Scientist: The target is an actinomycete protein containing the C-terminal domain of the RNA polymerase alpha subunit: MGPSPTDAALAADLALPIEELELTVRSYKCLKREGVHSVGELLARSEADLMDIRNFGAKSIDEVKAKLAGMGLALKDSPPGFDPTAAAADTSGAPDDDGNTGFMETEQY

The starting binder is a nanobody: QVQLQESGGGLVQAGSSLRLACAATGSTSNIYLMGWYRQAPGKQRGMVAIILDDGVIYYADSVKGRFTISRDNAKNTVYLQMNSLKPEDTATYYCHAAVIILEDGEERAKSYWGQGTQVTVSS

Computed backbone of the complex, before any changes:
Amino acid sequence: MGPSPTDAALAADLALPIEELELTVRSYKCLKREGVHSVGELLARSEADLMDIRNFGAKSIDEVKAKLAGMGLALKDSPPGFDPTAAAADTSGAPDDDGNTGFMETEQY
Amino acid sequence: QVQLQESGGGLVQAGSSLRLACAATGSTSNIYLMGWYRQAPGKQRGMVAIILDDGVIYYADSVKGRFTISRDNAKNTVYLQMNSLKPEDTATYYCHAAVIILEDGEERAKSYWGQGTQVTVSS
């Protein structure tokens, strides 16, 4: 079955080079070094995978997540969306104080 | 603003060679990357080869050993030498450039594309 028009639009987005995300030059170079050249290849990585990239810190990861979210996309193995009832199990442990995770102030590297 | 103009496409027999060229004009002083993507009918646009301003080169596995990318910085032109062409190399080949721009105090890559040149490889 060929893709529907909506599936074709998603497939076209996945084929875009990461330069279409207009990331910083630093972020772009780190991703290229790791063999990530397309949006689809980027989505095959989890946040944890990106954390293992040398010189690719929390600020860079946050930017990637924001740019992908603007396209309606998310990294592999992203936590479930905002669902407080599912998060009430121990997985979230609300130790992040509902919404305080965004107060990370600086680049880590 | 960068404009990209491809040339060198055509119809050739399998086993032949072609050389594509892409000339960049306009605000070319901050080009960080140039390269080639291709798209066959019914398929996704995909990376073929890219060359960065520091000389680092990446190839798609499907063309490695057959295609060679090179760049003439004085002319802001990138070339793709395509040897041992196969019918599956048939596609529209697009030149791509990433340019460094300053946005909100950050250097960012901005993407530009050419209009494409057709390469058709008959068996």

Where does it sit?

Colleague: All structures and binding effects here come from computation, not measurement. Numbering is sequential along each chain. The nanobody's CDR3 runs along the target's acidic E19, E20 and E22, forming backbone hydrogen bonds with target L23 and V25. CDR1 and CDR2 meet target Y28, K29, K32 and H37, while the framework covers target A11, A15 and P17.

Scientist: The first trial makes two CDR3 mutations, A98I and R108S. How does it compare with the start?

Colleague: It probably underperforms, and has no reliable placement. Binder A98 rested against target E19, while R108 lay along target E22 to T24 and formed a salt bridge with E63. Isoleucine may crowd the first site, and serine may leave the second bare. The start remains the incumbent.

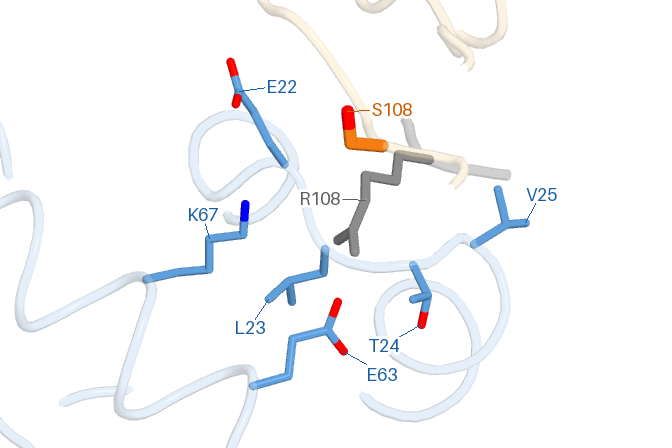
R108S near target E22 to V25, E63 and K67, with the old side chain gray, the new one orange and target residues blue. The close-ups each come from a single predicted structure, whose polar contacts are dashed; the text follows the consensus of the predictions, so the two can differ.

Scientist: Assume Y32E in CDR1 and R108Y in CDR3. Is binding predicted to drop?

Colleague: No, it's predicted to rise sharply, and this becomes the incumbent. Binder Y32 lay against target Y28 and K29; glutamate instead makes a salt bridge with K29. Binder Y108 covers target L23 and T24, giving up arginine's salt bridge but also its like-charge approach to target K67. Either mutation could be responsible.

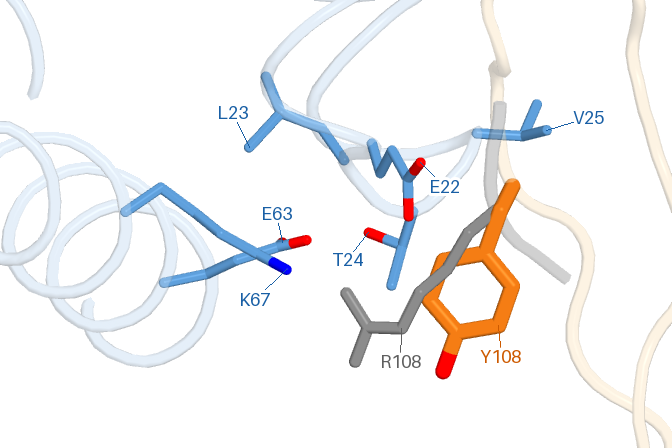
R108Y beside target E22 to V25, E63 and K67.

Scientist: Predict the consequence of S111R, late in CDR3.

Colleague: Probably far weaker engagement. The serine donated a hydrogen bond to target E20, and with arginine the complex becomes uncertain. A positive charge looks attractive beside glutamates, but there may be no room for so long a side chain.

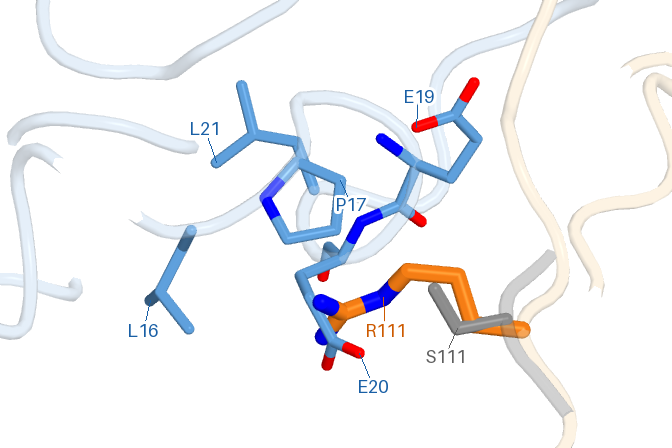
S111R, overlaid on the earlier pose, near target P17, E19 and E20.

Scientist: Does E106L in CDR3 reduce binding?

Colleague: No, predicted binding holds. The glutamate touched target T24 and leucine keeps no consistent contact, so that touch seems to contribute little. The incumbent stays.

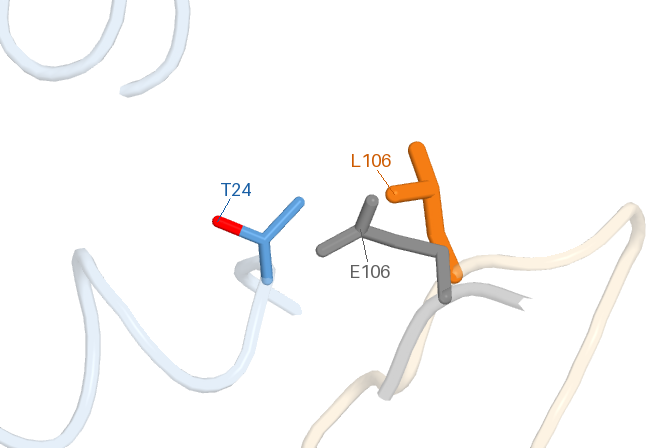
E106L beside target T24.

Scientist: E32H with S111N: good idea or bad idea?

Colleague: Bad idea; predicted binding drops steeply, with no dependable docking. Histidine, mostly neutral, is a poor substitute in the salt bridge to target K29. Asparagine can donate hydrogen bonds but needs more space than serine beside target E20. Their effects can't be separated.

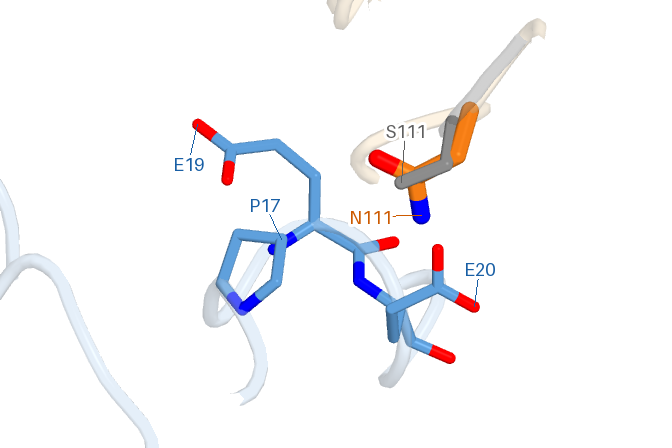
S111N, overlaid on the earlier pose, near target P17, E19 and E20.

Scientist: Evaluate S111L against the incumbent.

Colleague: It probably underperforms by a wide margin, and its placement is unresolved. Leucine cannot hydrogen-bond to target E20 and puts hydrophobic bulk against an acidic surface. Charged, polar and nonpolar replacements have all fared poorly here, which suggests size matters.

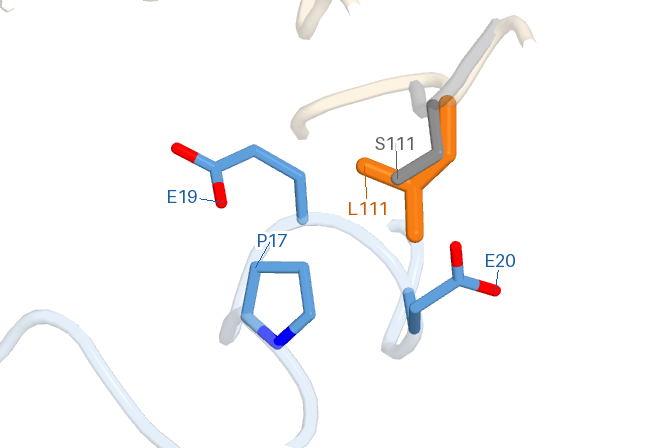
S111L, overlaid on the earlier pose, near target P17, E19 and E20.

Scientist: Assume A98R and K110H, both in CDR3. Is binding predicted to drop?

Colleague: Yes, heavily, and no trustworthy arrangement emerges. Binder A98 sat against target E19, where arginine may not fit despite its complementary charge. Replacing binder K110 also removes a positive charge beside target E22, so either could be at fault.

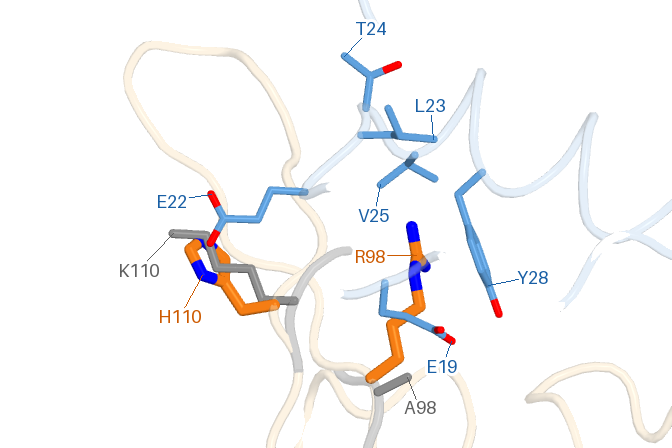
A98R and K110H near target E19, E22 to V25 and Y28.

Scientist: Predict the consequence of D54S in CDR2 with A98G in CDR3.

Colleague: Probably stronger engagement, and both carry forward in a new incumbent. Binder position 54 has no lasting target contact with either residue. Glycine only grazes target E19, but binder L33 now reaches that glutamate and S111 gains a hydrogen bond to the backbone of target E20. Losing a methyl may let the surfaces settle closer, though D54S could contribute too.

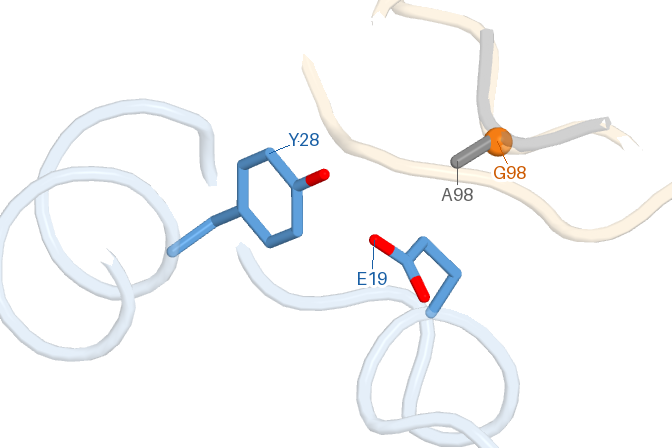
A98G near target E19 and Y28.

Scientist: Does Y58H in CDR2, with S111T, reduce binding?

Colleague: Yes, greatly, by prediction. Binder Y58 leaned on target H37, which histidine scarcely reaches. Threonine still lies against target E19 and E20 but loses both of serine's hydrogen bonds to E20. Its extra methyl may misalign the hydroxyl, though neither mutation is isolated.

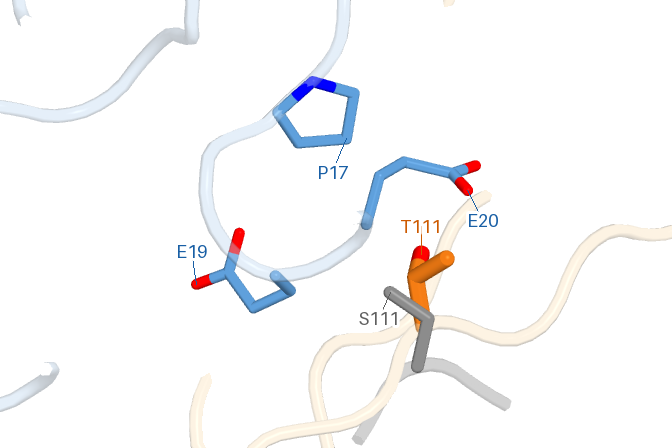
S111T beside target P17, E19 and E20.

Scientist: I101V with S111A, both in CDR3: good idea or bad idea?

Colleague: Neither, really. Predicted binding holds steady, and the incumbent stays. Binder position 101 stays clear of the target. Alanine loses the hydrogen bonds to target E20, yet remains against E19 and E20 and makes a backbone hydrogen bond with E19. Smallness apparently matters more here than the hydroxyl.

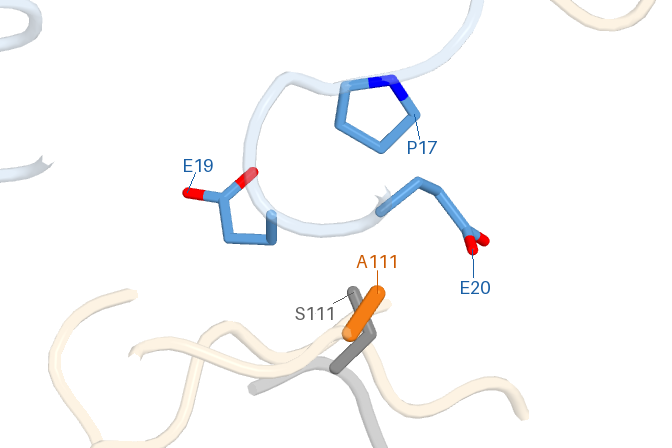
S111A beside target P17, E19 and E20.

Scientist: Evaluate H96I with Y108L, both in CDR3.

Colleague: The pair probably underperforms the incumbent. Binder H96 touched target P17 and E19, whereas isoleucine keeps only P17. Leucine still covers target L23 and T24, with a smaller surface than tyrosine's. Binder E103 also moves near the like-charged target E22, and S111 loses its bond to the target backbone. Any of these might explain the decline.

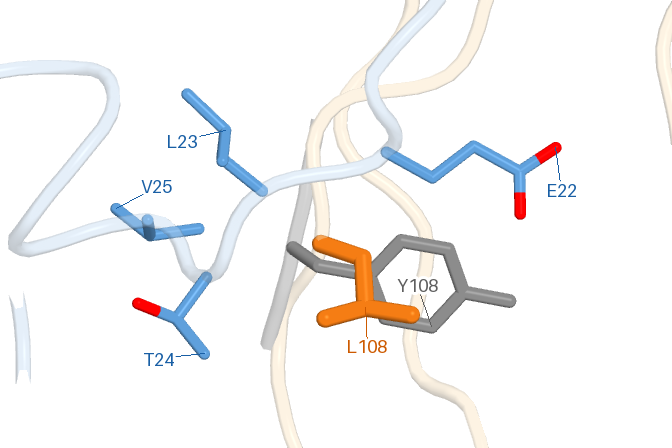
Y108L beside target E22 to V25.

Scientist: Assume L33R in CDR1. Is binding predicted to drop?

Colleague: No, it's predicted to stay level, so the mutation isn't kept. Leucine simply touched target E19; arginine forms a salt bridge there and hydrogen-bonds to target H37, while binder E32 pairs with target K32. The contacts don't explain why this brings no gain, though shedding water from charged groups is costly.

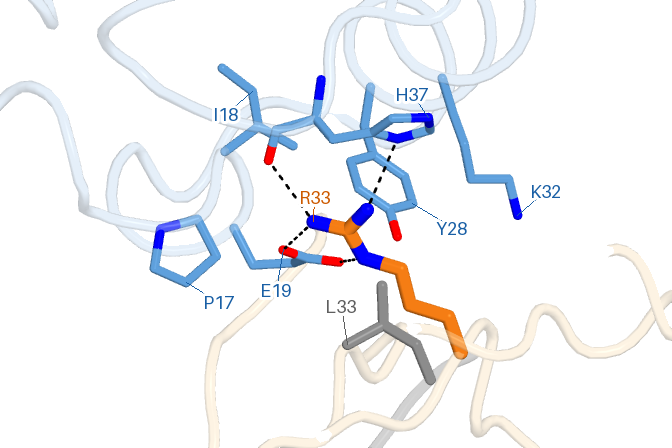
L33R among target E19, Y28, K32 and H37.

Scientist: Predict the consequence of L33T.

Colleague: Probably no change in engagement, and the incumbent stands. Threonine touches target K32 instead of E19, and binder S111 loses its bond to the target backbone. With three quite different side chains faring alike, binder position 33 looks permissive.

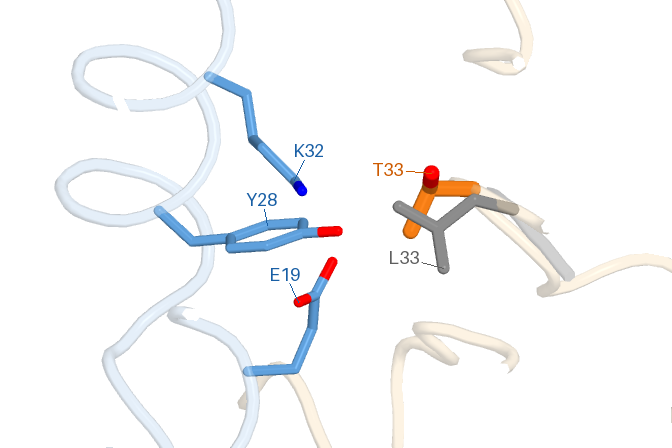
L33T near target E19, Y28 and K32.

Scientist: Does I100R in CDR3 reduce binding?

Colleague: No, binding is expected to hold, leaving the incumbent unchanged. Isoleucine lay against target V25 and Y28, and arginine keeps only V25. Binder K110 gains a salt bridge with target E22, which may offset the loss.

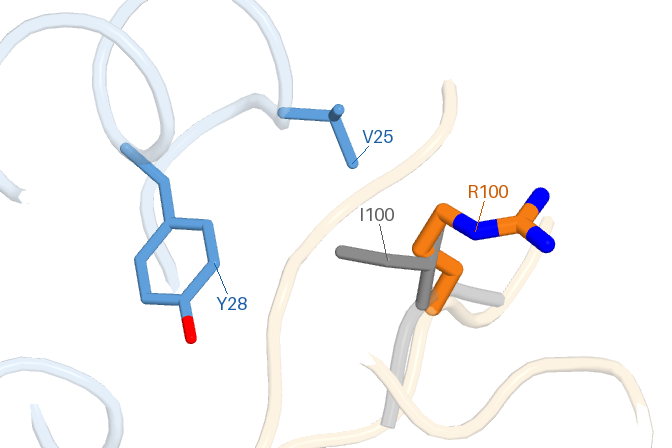
I100R beside target V25 and Y28.

Scientist: G98D in CDR3: good idea or bad idea?

Colleague: Bad idea; predicted affinity falls sharply, with no convincing bound position. Where glycine just brushed target E19, aspartate would add both bulk and a repelling charge. Every variant with something larger than alanine here has lost ground.

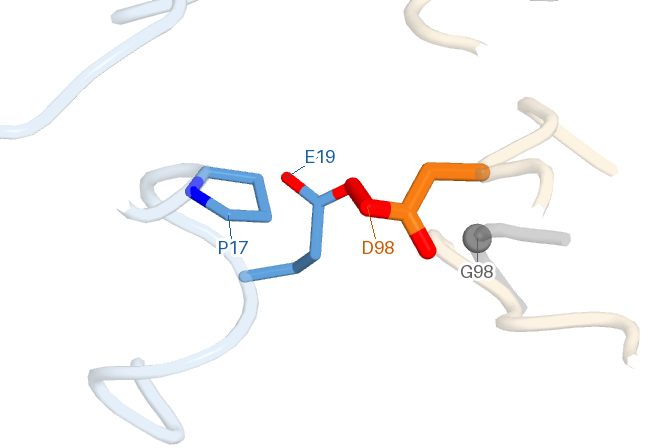
G98D near target P17 and E19.

Scientist: Evaluate A109H in CDR3.

Colleague: It probably falls far below the incumbent, and the fit is left in doubt. Binder A109 made a backbone hydrogen bond with target L23 and touched target Y28. A rigid, polar ring may sit awkwardly there and disturb the backbone pairing.

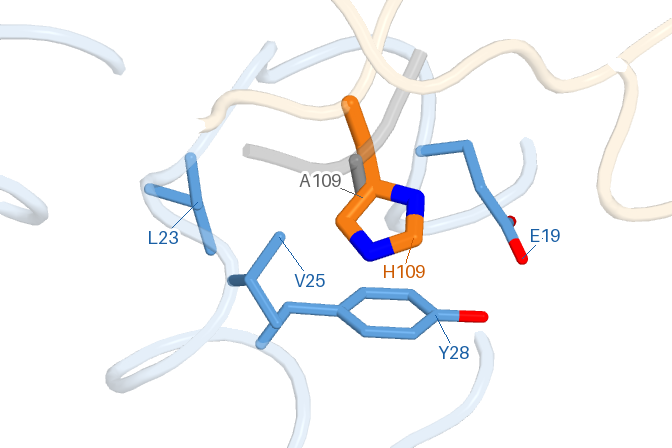
A109H among target E19, L23, V25 and Y28.

Scientist: Assume Y58F in CDR2. Is binding predicted to drop?

Colleague: No, it's predicted to stay level, and the incumbent keeps its tyrosine. Phenylalanine only skims target H37, so neither the hydroxyl nor that close contact seems essential. This points tentatively to S111T as the main cost when it accompanied Y58H.

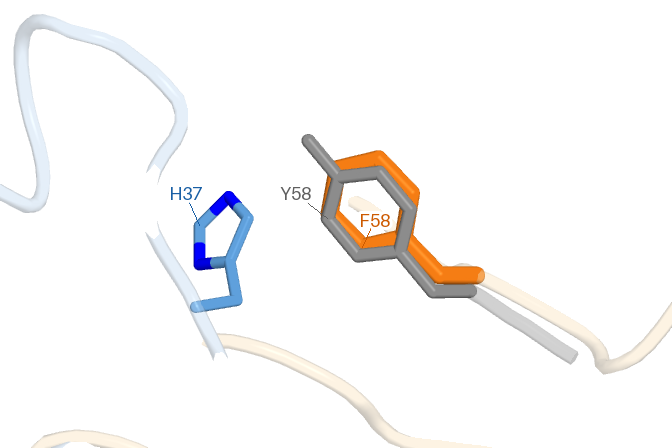
Y58F beside target H37.

Scientist: Predict the consequence of A109I in CDR3.

Colleague: Probably stronger engagement, making this the incumbent. Isoleucine preserves the backbone bond to target L23 and the contact with Y28, and extends to target E19 and V25. That seems to outweigh a few contacts lost elsewhere, including binder I100's with target Y28. Since histidine fared badly here, the space appears to suit a branched, nonpolar side chain rather than bulk of any kind.

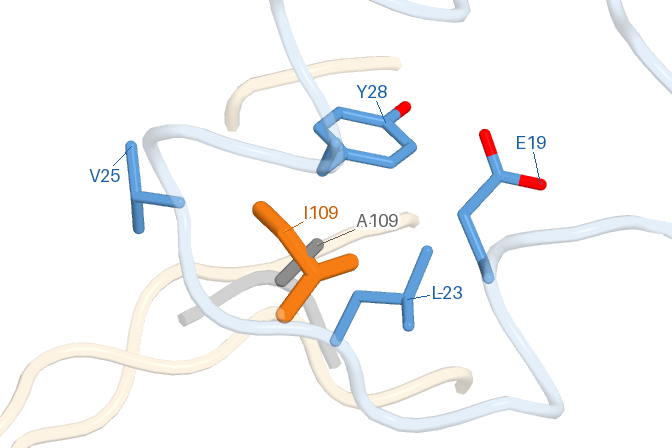
A109I among target E19, L23, V25 and Y28.

Scientist: Which design is best overall?

Colleague: That one, which carries Y32E, D54S, A98G, R108Y and A109I. It is predicted to bind far better than the start, with a confidently modelled interface.

Its sequence is: QVQLQESGGGLVQAGSSLRLACAATGSTSNIELMGWYRQAPGKQRGMVAIILDSGVIYYADSVKGRFTISRDNAKNTVYLQMNSLKPEDTATYYCHAGVIILEDGEEYIKSYWGQGTQVTVSS

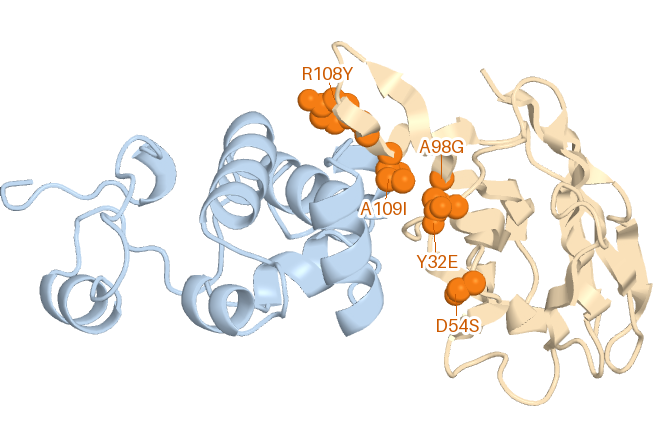
The final complex, with the target pale blue, the binder pale orange and the mutated side chains as orange spheres.

Scientist: So what does this target want from a binder?

Colleague: The predictions favor a CDR3 whose backbone pairs with target V25 and L23 through binder positions 107 and 109, with isoleucine at 109 reaching target V25 and Y28. Binder Y108 over target L23 and T24, and binder E32 opposite target K29, are favored as a pair. Binder Y37, H96 and W113 cover target P17, with W113 also hydrogen-bonding to target E20, though those three have no individual test.

Beside target E19 and E20, the predictions favor very small side chains: glycine or alanine at binder position 98, and serine or alanine at 111. Binder positions 33, 58, 100 and 106 tolerate some change without predicted gain. Avoid histidine at 109, a negative charge at 98, and bulk at 98 or 111, even when its charge complements the target.